The surface that the binder covered was formed by neighboring helices of the target and the loops beside them. It offered a strip of aliphatic and sulfur-containing side chains, interspersed with glutamines and bordered by acidic residues and a glycine-rich loop. The target was the lysozyme inhibitor LprI-like N-terminal domain-containing protein from Enterobacteriaceae, and the binder was a helical minibinder of 72 residues that met it with its first two helices.

Target sequence: MKRLPLYLLALLSAPALADNCEKATTQTDLNVCAAADYQQADTAMNASYKKVMDRASVAQRDLLKKAQSAWLNVRDADCAFVSSGANGGNVQPMIESQCLADKTRERAAFLESLTQCEEGDVSCPLPPAP

Starting binder: DLAILLAAKALKIAKNEDLSEKEHYGYDQYMRWVARQAAKKGPEAARKAQELLEEFEKLFKEFLEKQKKKNQ

Computed backbone of the complex, before any changes:
């Protein structure tokens, strides 16, 4: 059961979610596409977060964990507000998901920049990358 | 650019379906949001998003005028 050829071919032939975005014709399709985009952005942010946490001291990890938790709450509240004009309609989930994806990518870029501290940059809290 | 792609598809849906007033308002907020994001990426993205916004705004204006006539 290790490495089914069908699963490998599906990965090599482009993900079905990418094709669904190009072929989307209903609002439900658009909502699914936007949710998948948010999930990709969330995965990227969490990868960058892990890189920073792996290089941080114990005290720095505690500070970043608190900052990340607070930021997640702000992101979620902002996107609930941004999409609230469409509450009760089928378009609201798409707006919320795209808001979440966009803000999450901005956060991922911030976190990723912390892994690329240059020597002598006192504003960058982590040591230079090995 | 996924935001432009989804905005274009949302506009196509808006042309083919009877949207409620709340749904029209939701799409208006969405198209404006896309235009703001596209403006950050450069003039070509900004132009594409503005064209979509303007086309949607025309549909929304037509919808509001139809509702005004029904309320008279």
């Amino acid at each position: 059961m290790k490495r089914l050829p069908l699963y490998l071919l599906a990965l090599l032939s482009a993900p079905a979610l990418a094709d669904n975005c190009e072929k989307a014709t209903t609002q439900t399709d658009l909502n699914v596409c936007a949710a998948a985009d948010y999930q990709q952005a969330d995965t990227a942010m969490n990868a960058s977060y892990k890189k920073v946490m792996d290089r941080a001291s114990v005290a720095q990890r505690d500070l970043l964990k608190k900052a990340q938790s607070a930021w997640l709450n702000v992101r979620d509240a902002d996107c609930a507000f941004v999409s609230s004009g469409a509450n009760g309609g089928n378009v609201q989930p798409m707006i919320e998901s795209q808001c979440l994806a966009d803000k999450t990518r901005e956060r991922a870029a911030f976190l990723e920049s912390l892994t690329q501290c240059e020597e002598g940059d006192v504003s960058c809290p982590l040591p230079p990358a090995p | 650019d996924l935001a432009i792609l989804l905005a274009a598809k949302a506009l196509k849906i808006a042309k083919n379906e009877d949207l409620s007033e709340k749904e029209h308002y939701g799409y208006d907020q969405y198209m404006r949001w896309v235009a703001r994001q596209a403006a950050k990426k450069g003039p070509e993205a900004a132009r594409k998003a503005q064209e979509l916004l303007e086309e949607f705004e025309k549909l929304f204006k037509e919808f509001l005028e139809k509702q005004k006539k029904k309320n008279q």

All structures were predicted, and every change in binding reflects a computational model's assessment of those structures rather than a measurement. Each mutant was made by substituting binder residues in the best design so far.

## Mutant 1: K9L

K9L, in the first helix, was predicted to be strongly deleterious. Binder Lys9 had lain against target Glu22, Ala24 and Leu30 while hydrogen bonding to the backbone of Glu22. With leucine there, the binder could not be placed reliably. Leucine offers hydrocarbon but no side-chain donor, which suggested that the polar tip of the lysine mattered. The starting design was kept.

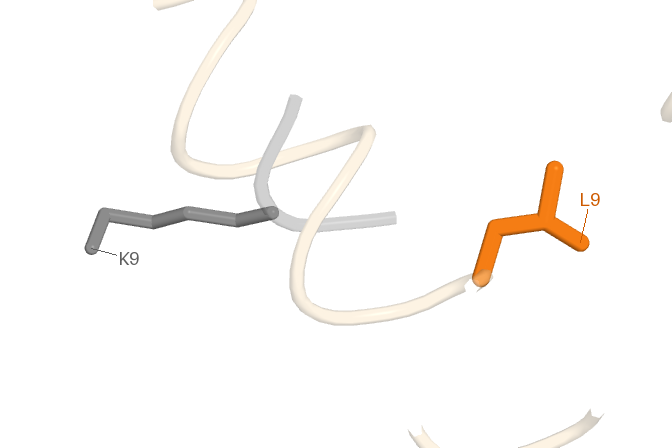
K9L, with the old binder laid onto the new pose, the old side chain gray and the new one orange; target residues, blue in the close-ups, are too distant to be drawn here. Dashes in these pictures mark polar contacts in a single prediction; only those that persist from model to model count as bonds in the text.

## Mutant 2: Q29V

With Q29V, in the second helix, the modelled interface improved greatly. Binder Gln29 had only grazed target Val82, Gly85 and Ala86, whereas valine settled against Gly85 and Ile95. A short, branched hydrophobe probably suited this nonpolar patch better than a flexible amide with no hydrogen-bonding partner. This mutant became the best design so far.

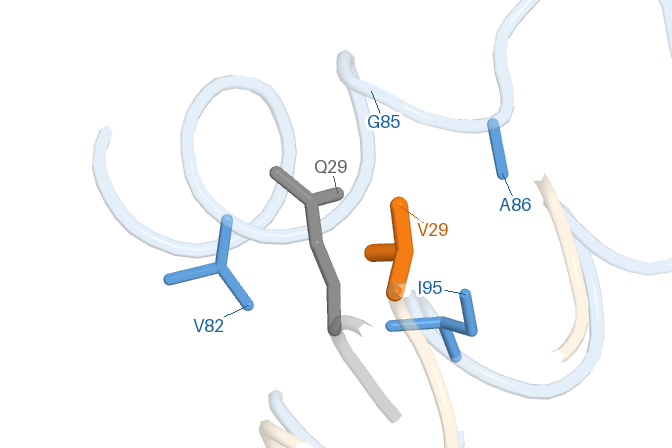
Q29V beside target Val82, Gly85, Ala86 and Ile95.

## Mutant 3: L6S

L6S underperformed badly in silico and was dropped. From the first helix, binder Leu6 had covered target Cys33, Ala34 and Gln98. Serine made a hydrogen bond to Gln98 but gave up that packing, and binder Trp33 also lost touch with target Asp102. The new polar contact apparently could not repay the loss of buried hydrophobic surface.

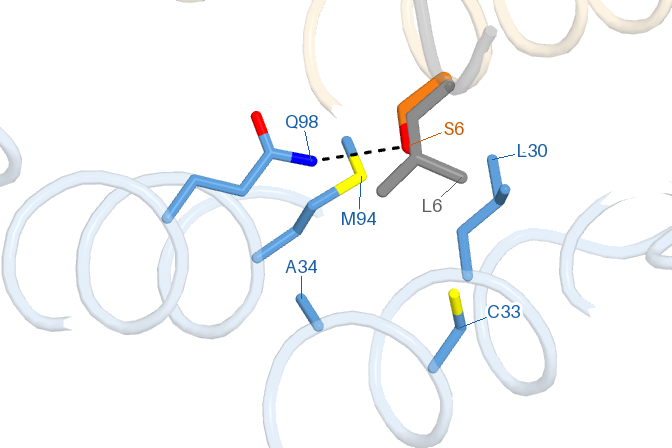
L6S with target Leu30, Cys33, Ala34, Met94 and Gln98.

## Mutant 4: L6I/K9L/E23H/Y27W

The combination L6I/K9L/E23H/Y27W was computed to be highly unfavorable and was not retained. No dependable pose emerged. Binder Glu23 had only brushed target Asn90, but binder Tyr27 had hydrogen bonded to target Gln27 and rested on Val91, and the packing residue Leu6 of the binder was reshaped as well. K9L had been damaging alone and might have sufficed to explain the result, so little could be concluded about its companions.

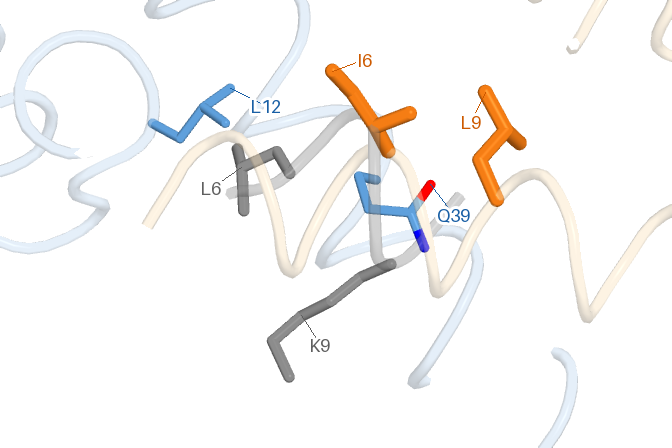
K9L and L6I, with the old binder laid onto the new pose and target Leu12 and Gln39 drawn.

## Mutant 5: E23H/V29S

E23H/V29S was expected to be a much weaker binder than the best design so far, and its placement on the target was uncertain. Binder Glu23 had made only a marginal contact, while Val29 had fitted against target Gly85 and Ile95. Trading that valine for a small polar side chain seemed the likelier cause, although the two substitutions were not separated. Neither was kept.

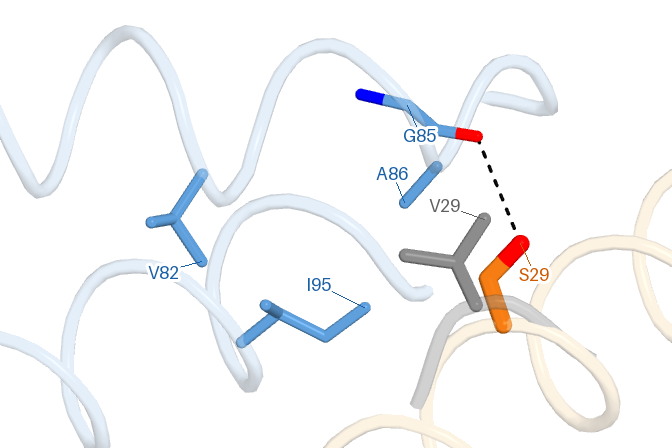
V29S near target Val82, Gly85, Ala86 and Ile95.

## Mutant 6: K9M/K22Q

After K9M/K22Q, the modelled interface deteriorated sharply, leaving no trustworthy pose, and the pair was discarded. Each binder lysine had hydrogen bonded to the target backbone: Lys9 to target Glu22, and Lys22, in the second helix, to target Gly88. Methionine approximates the long stem of lysine but lacks its amino group. The result was consistent with a need for a donor at position 9, though K22Q could have contributed.

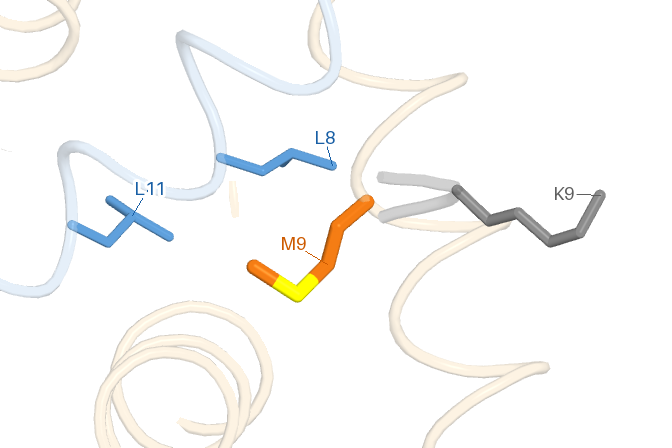
K9M, with the old binder superimposed on the new pose and target Leu8 and Leu11 drawn.

## Mutant 7: W33F/A38S

W33F/A38S, both in the second helix, outperformed the best design so far by a wide margin in silico. Binder Trp33 had contacted target Val82, Gln98, Cys99 and Asp102. Phenylalanine exchanged the Asp102 contact for one with Ile95, and binder Gln37 gained a hydrogen bond to target Asp102. The smaller ring may have fitted the nonpolar surface better while leaving the carboxylate open to a polar partner. Binder position 38 made no consistent target contact before or after, but an indirect effect could not be excluded. Both substitutions were carried forward.

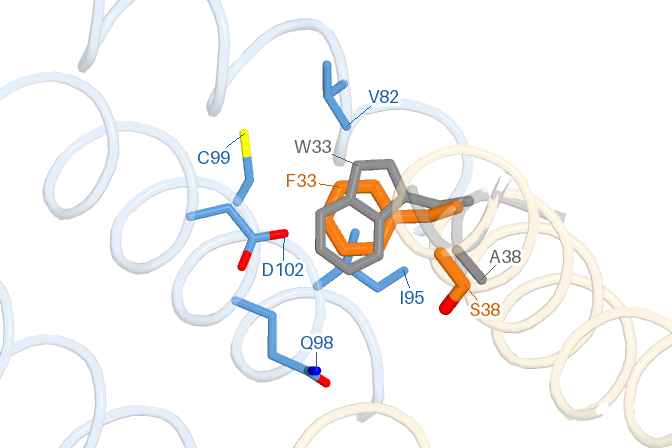
W33F and A38S with target Val82, Ile95, Gln98, Cys99 and Asp102.

## Mutant 8: K9M/Y25H/V29N/Y30T

K9M/Y25H/V29N/Y30T was predicted to be severely deleterious and was set aside, with no reliable complex to inspect. Binder Tyr25 had lacked a regular partner, but the other substitutions removed the backbone-binding tip of Lys9, the hydrophobic side chain of Val29 and the ring of Tyr30. With both of the binder's contacting helices altered, the loss could not be assigned to one position.

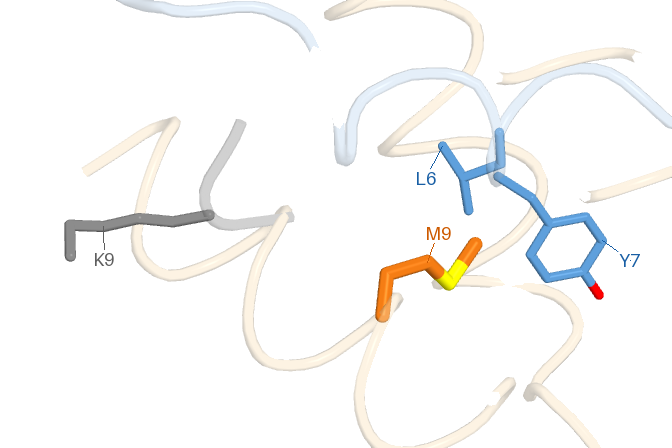
K9M, with the old binder laid onto the new pose and target Leu6 and Tyr7 drawn.

## Mutant 9: Y30I

On its own, Y30I was computed to be very unfavorable. Binder Tyr30 had reached from the second helix across target Met94, Ile95 and Gln98, hydrogen bonding to the glutamine. The isoleucine mutant had no well-defined binding mode. Hydrophobicity alone was apparently insufficient, and the reach of the ring, its hydroxyl or both were probably needed. The tyrosine stayed.

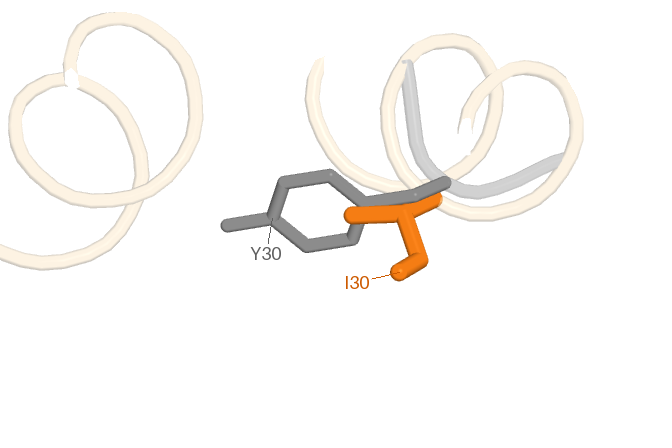
Y30I, with the old binder overlaid on the new pose and no target residue near enough to draw.

## Mutant 10: Y25Q/V29M

Y25Q/V29M was expected to be a weaker binder and was not adopted. Binder position 25 still had no lasting target contact. Met29 touched target Gly85 and Ala86 but missed Ile95, which valine had reached. Binder Lys9 also lost its hydrogen bond to the backbone of target Ala24, and binder Lys22 its contact with target Gly89. Compact shape may therefore have mattered at position 29, although a cost from Y25Q remained possible.

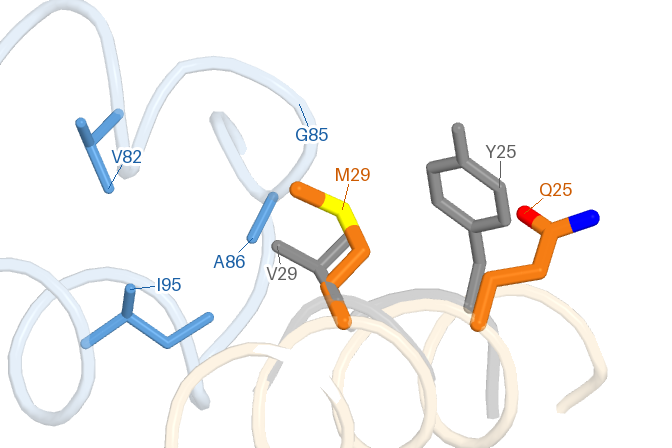
V29M and Y25Q with target Val82, Gly85, Ala86 and Ile95.

## Mutant 11: A3K/K22S

The pair A3K/K22S was predicted to be neutral. Binder Ala3 had scarcely reached target Gln98, whereas lysine formed a salt bridge with target Asp102. Binder Ser22 no longer held target Gly88 and Gly89, and binder Glu23 lost a hydrogen bond to target Asn90. Meanwhile, binder Leu6 and Tyr30 picked up target Met94 and Val91, respectively. Gains and losses may have cancelled, or these contacts may each have been worth little. The best design so far was unchanged.

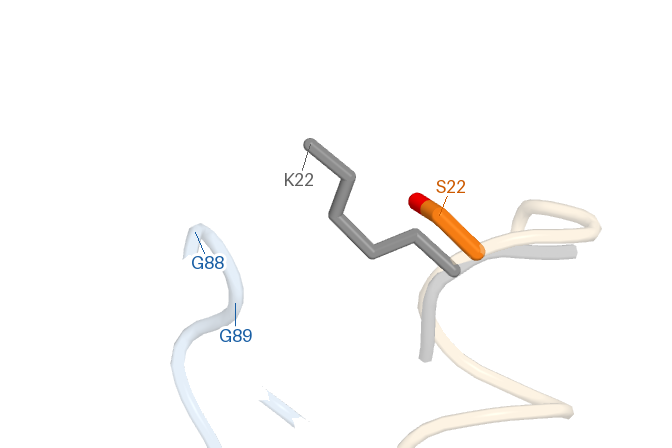
K22S beside target Gly88 and Gly89.

## Mutant 12: F33Y/Q67E

With F33Y/Q67E, the modelled interface was about as good as before. Binder Tyr33 added hydrogen bonds to target Asp102 and the backbone of Cys99 but gave up packing against Ile95. Burying a hydroxyl means stripping water from it, so the new bonds may only have covered their costs. Position 67, in the binder's third helix, had no persistent target contact in either form. Neither substitution was taken forward.

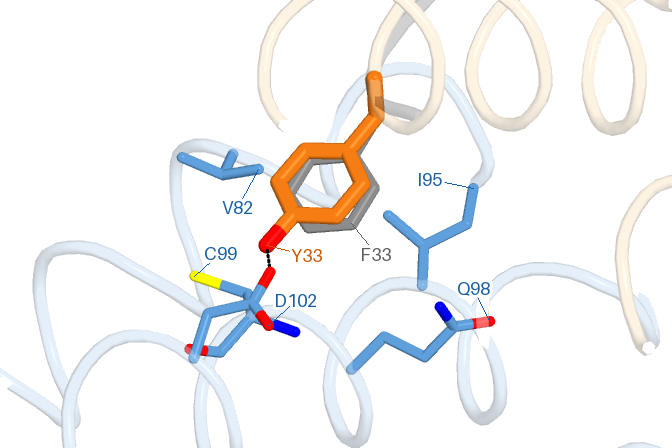
F33Y among target Val82, Ile95, Gln98, Cys99 and Asp102.

## Mutant 13: L2H/Q37Y

L2H/Q37Y underperformed markedly in silico and was rejected. Near the start of the first helix, binder Leu2 had covered target Cys21, Cys33 and Asp37; histidine hydrogen bonded to Asp37 but left Cys21. Binder Tyr37 leaned on target Asp102 without the hydrogen bond that glutamine had supplied. Binder Lys9 also let go of target Ala24, and binder Tyr30 lost its hydrogen bond to target Gln98. These scattered losses suggested a shift in how the binder sat, which either substitution could have caused.

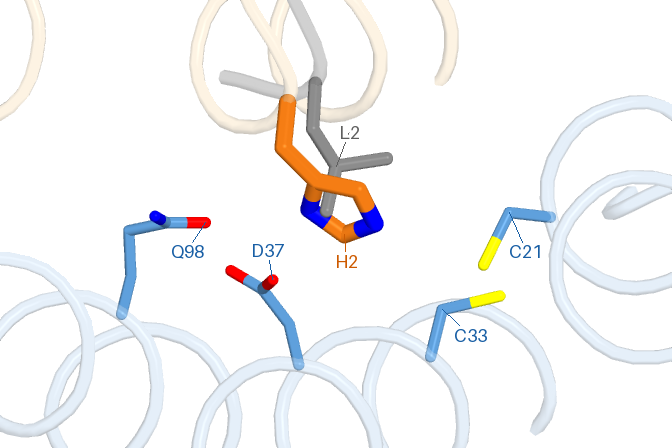
L2H with target Cys21, Cys33, Asp37 and Gln98.

## Mutant 14: L6W/E23T/Y30L/Q37R

L6W/E23T/Y30L/Q37R was computed to be strongly unfavorable and was not kept. Binder Trp6 spread onto target Leu30, Asp37, Met94 and Gln98, binder Arg37 formed a salt bridge with target Asp102, and binder Thr23 preserved the hydrogen bond to target Asn90. However, Y30L removed the contact with target Gln98. Binder Leu2 and Leu5 also came away from target Cys21, and Leu2 from Cys33. The bulky indole may have lifted the start of the first helix, though losing the tyrosine was another plausible cause.

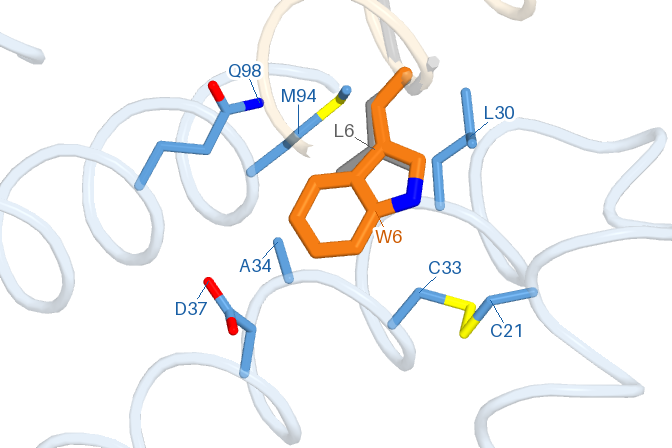
L6W amid target Cys21, Leu30, Cys33, Ala34, Asp37, Met94 and Gln98.

## Mutant 15: L2K/K22R/Y25L/Y27W

For L2K/K22R/Y25L/Y27W, the prediction was a far weaker binder with no convincing pose, so the best design so far stood. L2K put a charge where leucine had covered target Cys21 and Cys33, and Y27W replaced the tyrosine bonded to target Gln27 with a larger ring. Either seemed a likelier liability than the conservative change at binder position 22 or the change at the unengaged position 25, but none was isolated.

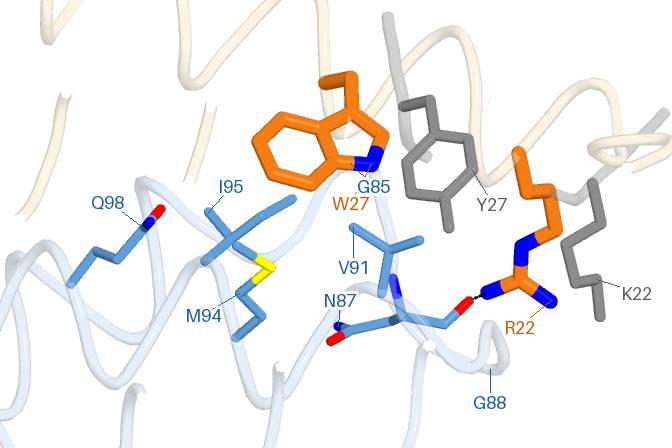
Y27W and K22R with target Gly85, Asn87, Gly88, Val91, Met94, Ile95 and Gln98.

## Mutant 16: A14V/M31F/F33Y/E51K

A14V/M31F/F33Y/E51K was predicted to be beneficial, and all four substitutions were carried forward. Of the new binder residues, only Tyr33 consistently met the target, trading contact with Ile95 for hydrogen bonds to Asp102 and the backbones of Gln98 and Cys99. Binder Ile13 gained target Gln27 and binder Tyr30 gained target Val91, while contacts with target Gly89 and Asn90 lapsed. Val14, Phe31 and Lys51, one in each binder helix, might have adjusted the fold, but the contacts did not clearly explain the gain.

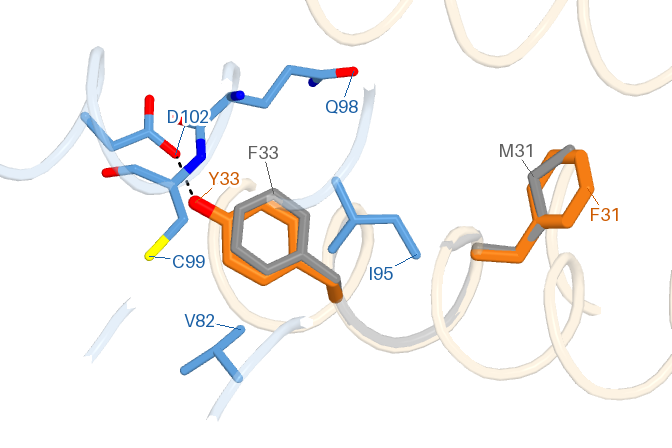
F33Y and M31F with target Val82, Ile95, Gln98, Cys99 and Asp102.

## Mutant 17: K9R

K9R performed on a par with the best design so far in silico. Binder Arg9 kept the hydrogen bond to the backbone of target Glu22 and the contact with Leu30, although it lost Ala24 and no longer packed against Glu22. Set beside K9L, this suggested that the position needed a long, positively charged donor, and that the Ala24 contact was dispensable. Lysine was retained.

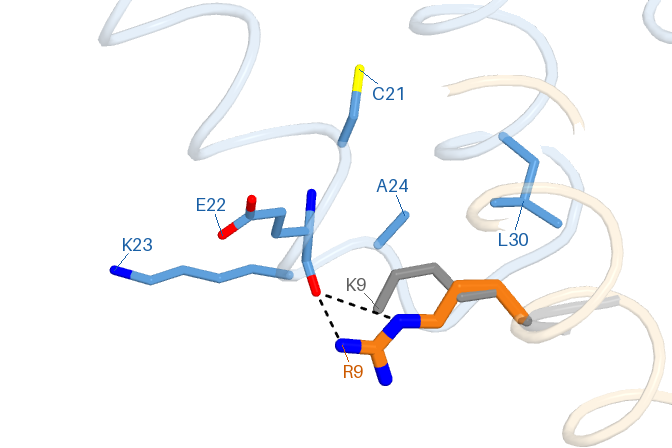
K9R beside target Cys21, Glu22, Lys23, Ala24 and Leu30.

## Mutant 18: Y33F

The reversion Y33F was computed to be neutral, and tyrosine stayed. Binder Phe33 gave up the hydrogen bonds to target Gln98, Cys99 and Asp102 and recovered packing against Ile95. This comparison isolated the hydroxyl and showed no clear net benefit from it. The gain in mutant 16 therefore probably came from one or more of A14V, M31F and E51K.

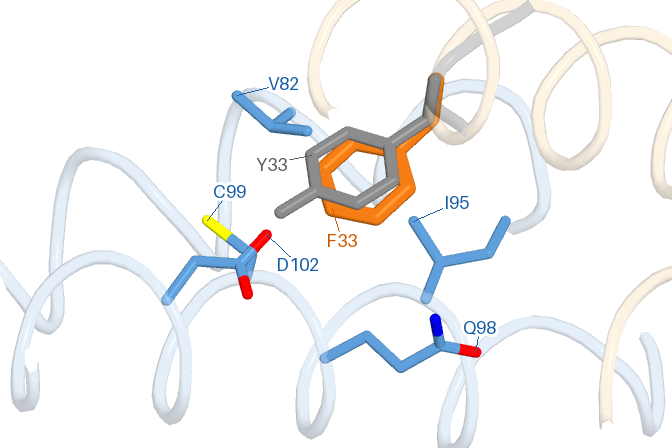
Y33F among target Val82, Ile95, Gln98, Cys99 and Asp102.

## The best design overall

Mutant 16 ranked highest, carrying A14V/Q29V/M31F/W33Y/A38S/E51K relative to the start. Its interface was predicted with confidence, and it was expected to be a much stronger binder than the starting design.

Final sequence: DLAILLAAKALKIVKNEDLSEKEHYGYDVYFRYVARQSAKKGPEAARKAQKLLEEFEKLFKEFLEKQKKKNQ

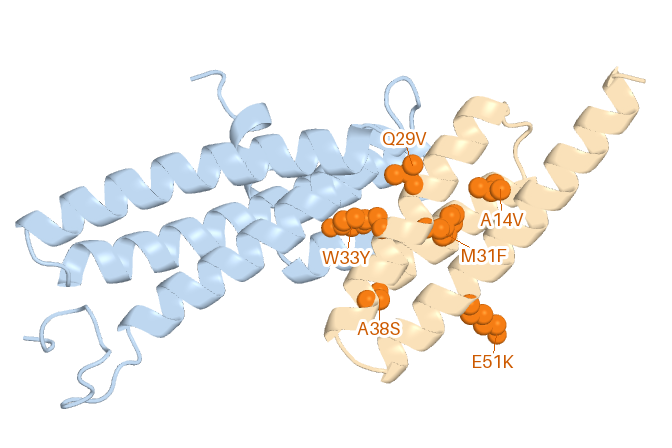
The whole final complex, with the target pale blue, the binder pale orange and the side chains that differ from the start as orange spheres.

## What the target wanted

Along the binder's first helix, the predictions favored a hydrophobic face of Leu2, Leu5, Leu6 and Ile13 over the region around target Cys21, Leu30, Cys33 and Ala34. The evidence was clearest for binder Leu6, whereas Leu5 and Ile13 were never varied. Binder position 9 did best with lysine or arginine, either of which could donate a hydrogen bond to the backbone of target Glu22.

On the second helix, the predictions favored a compact valine at position 29 against target Gly85 and Ile95, and a tyrosine at position 30 spanning target Met94, Ile95 and Gln98. Phenylalanine and tyrosine served about equally at binder position 33, over target Val82 and Cys99. Binder Tyr27 and Gln37 supplied hydrogen bonds to target Gln27 and Asp102, respectively, and seemed worth keeping, although they were changed only in combinations.

The clearest things to avoid in the binder were serine at position 6, loss of the donor at 9, glutamine at 29 and an aliphatic replacement at 30. Combined mutants also argued, less firmly, against polar residues at 2 and 29 and tryptophan at 6, 27 or 33. Extra hydrogen bonds or salt bridges did not reliably help: the predictions favored well-fitted nonpolar packing that left the hydrogen bonds from binder positions 9 and 30 in place.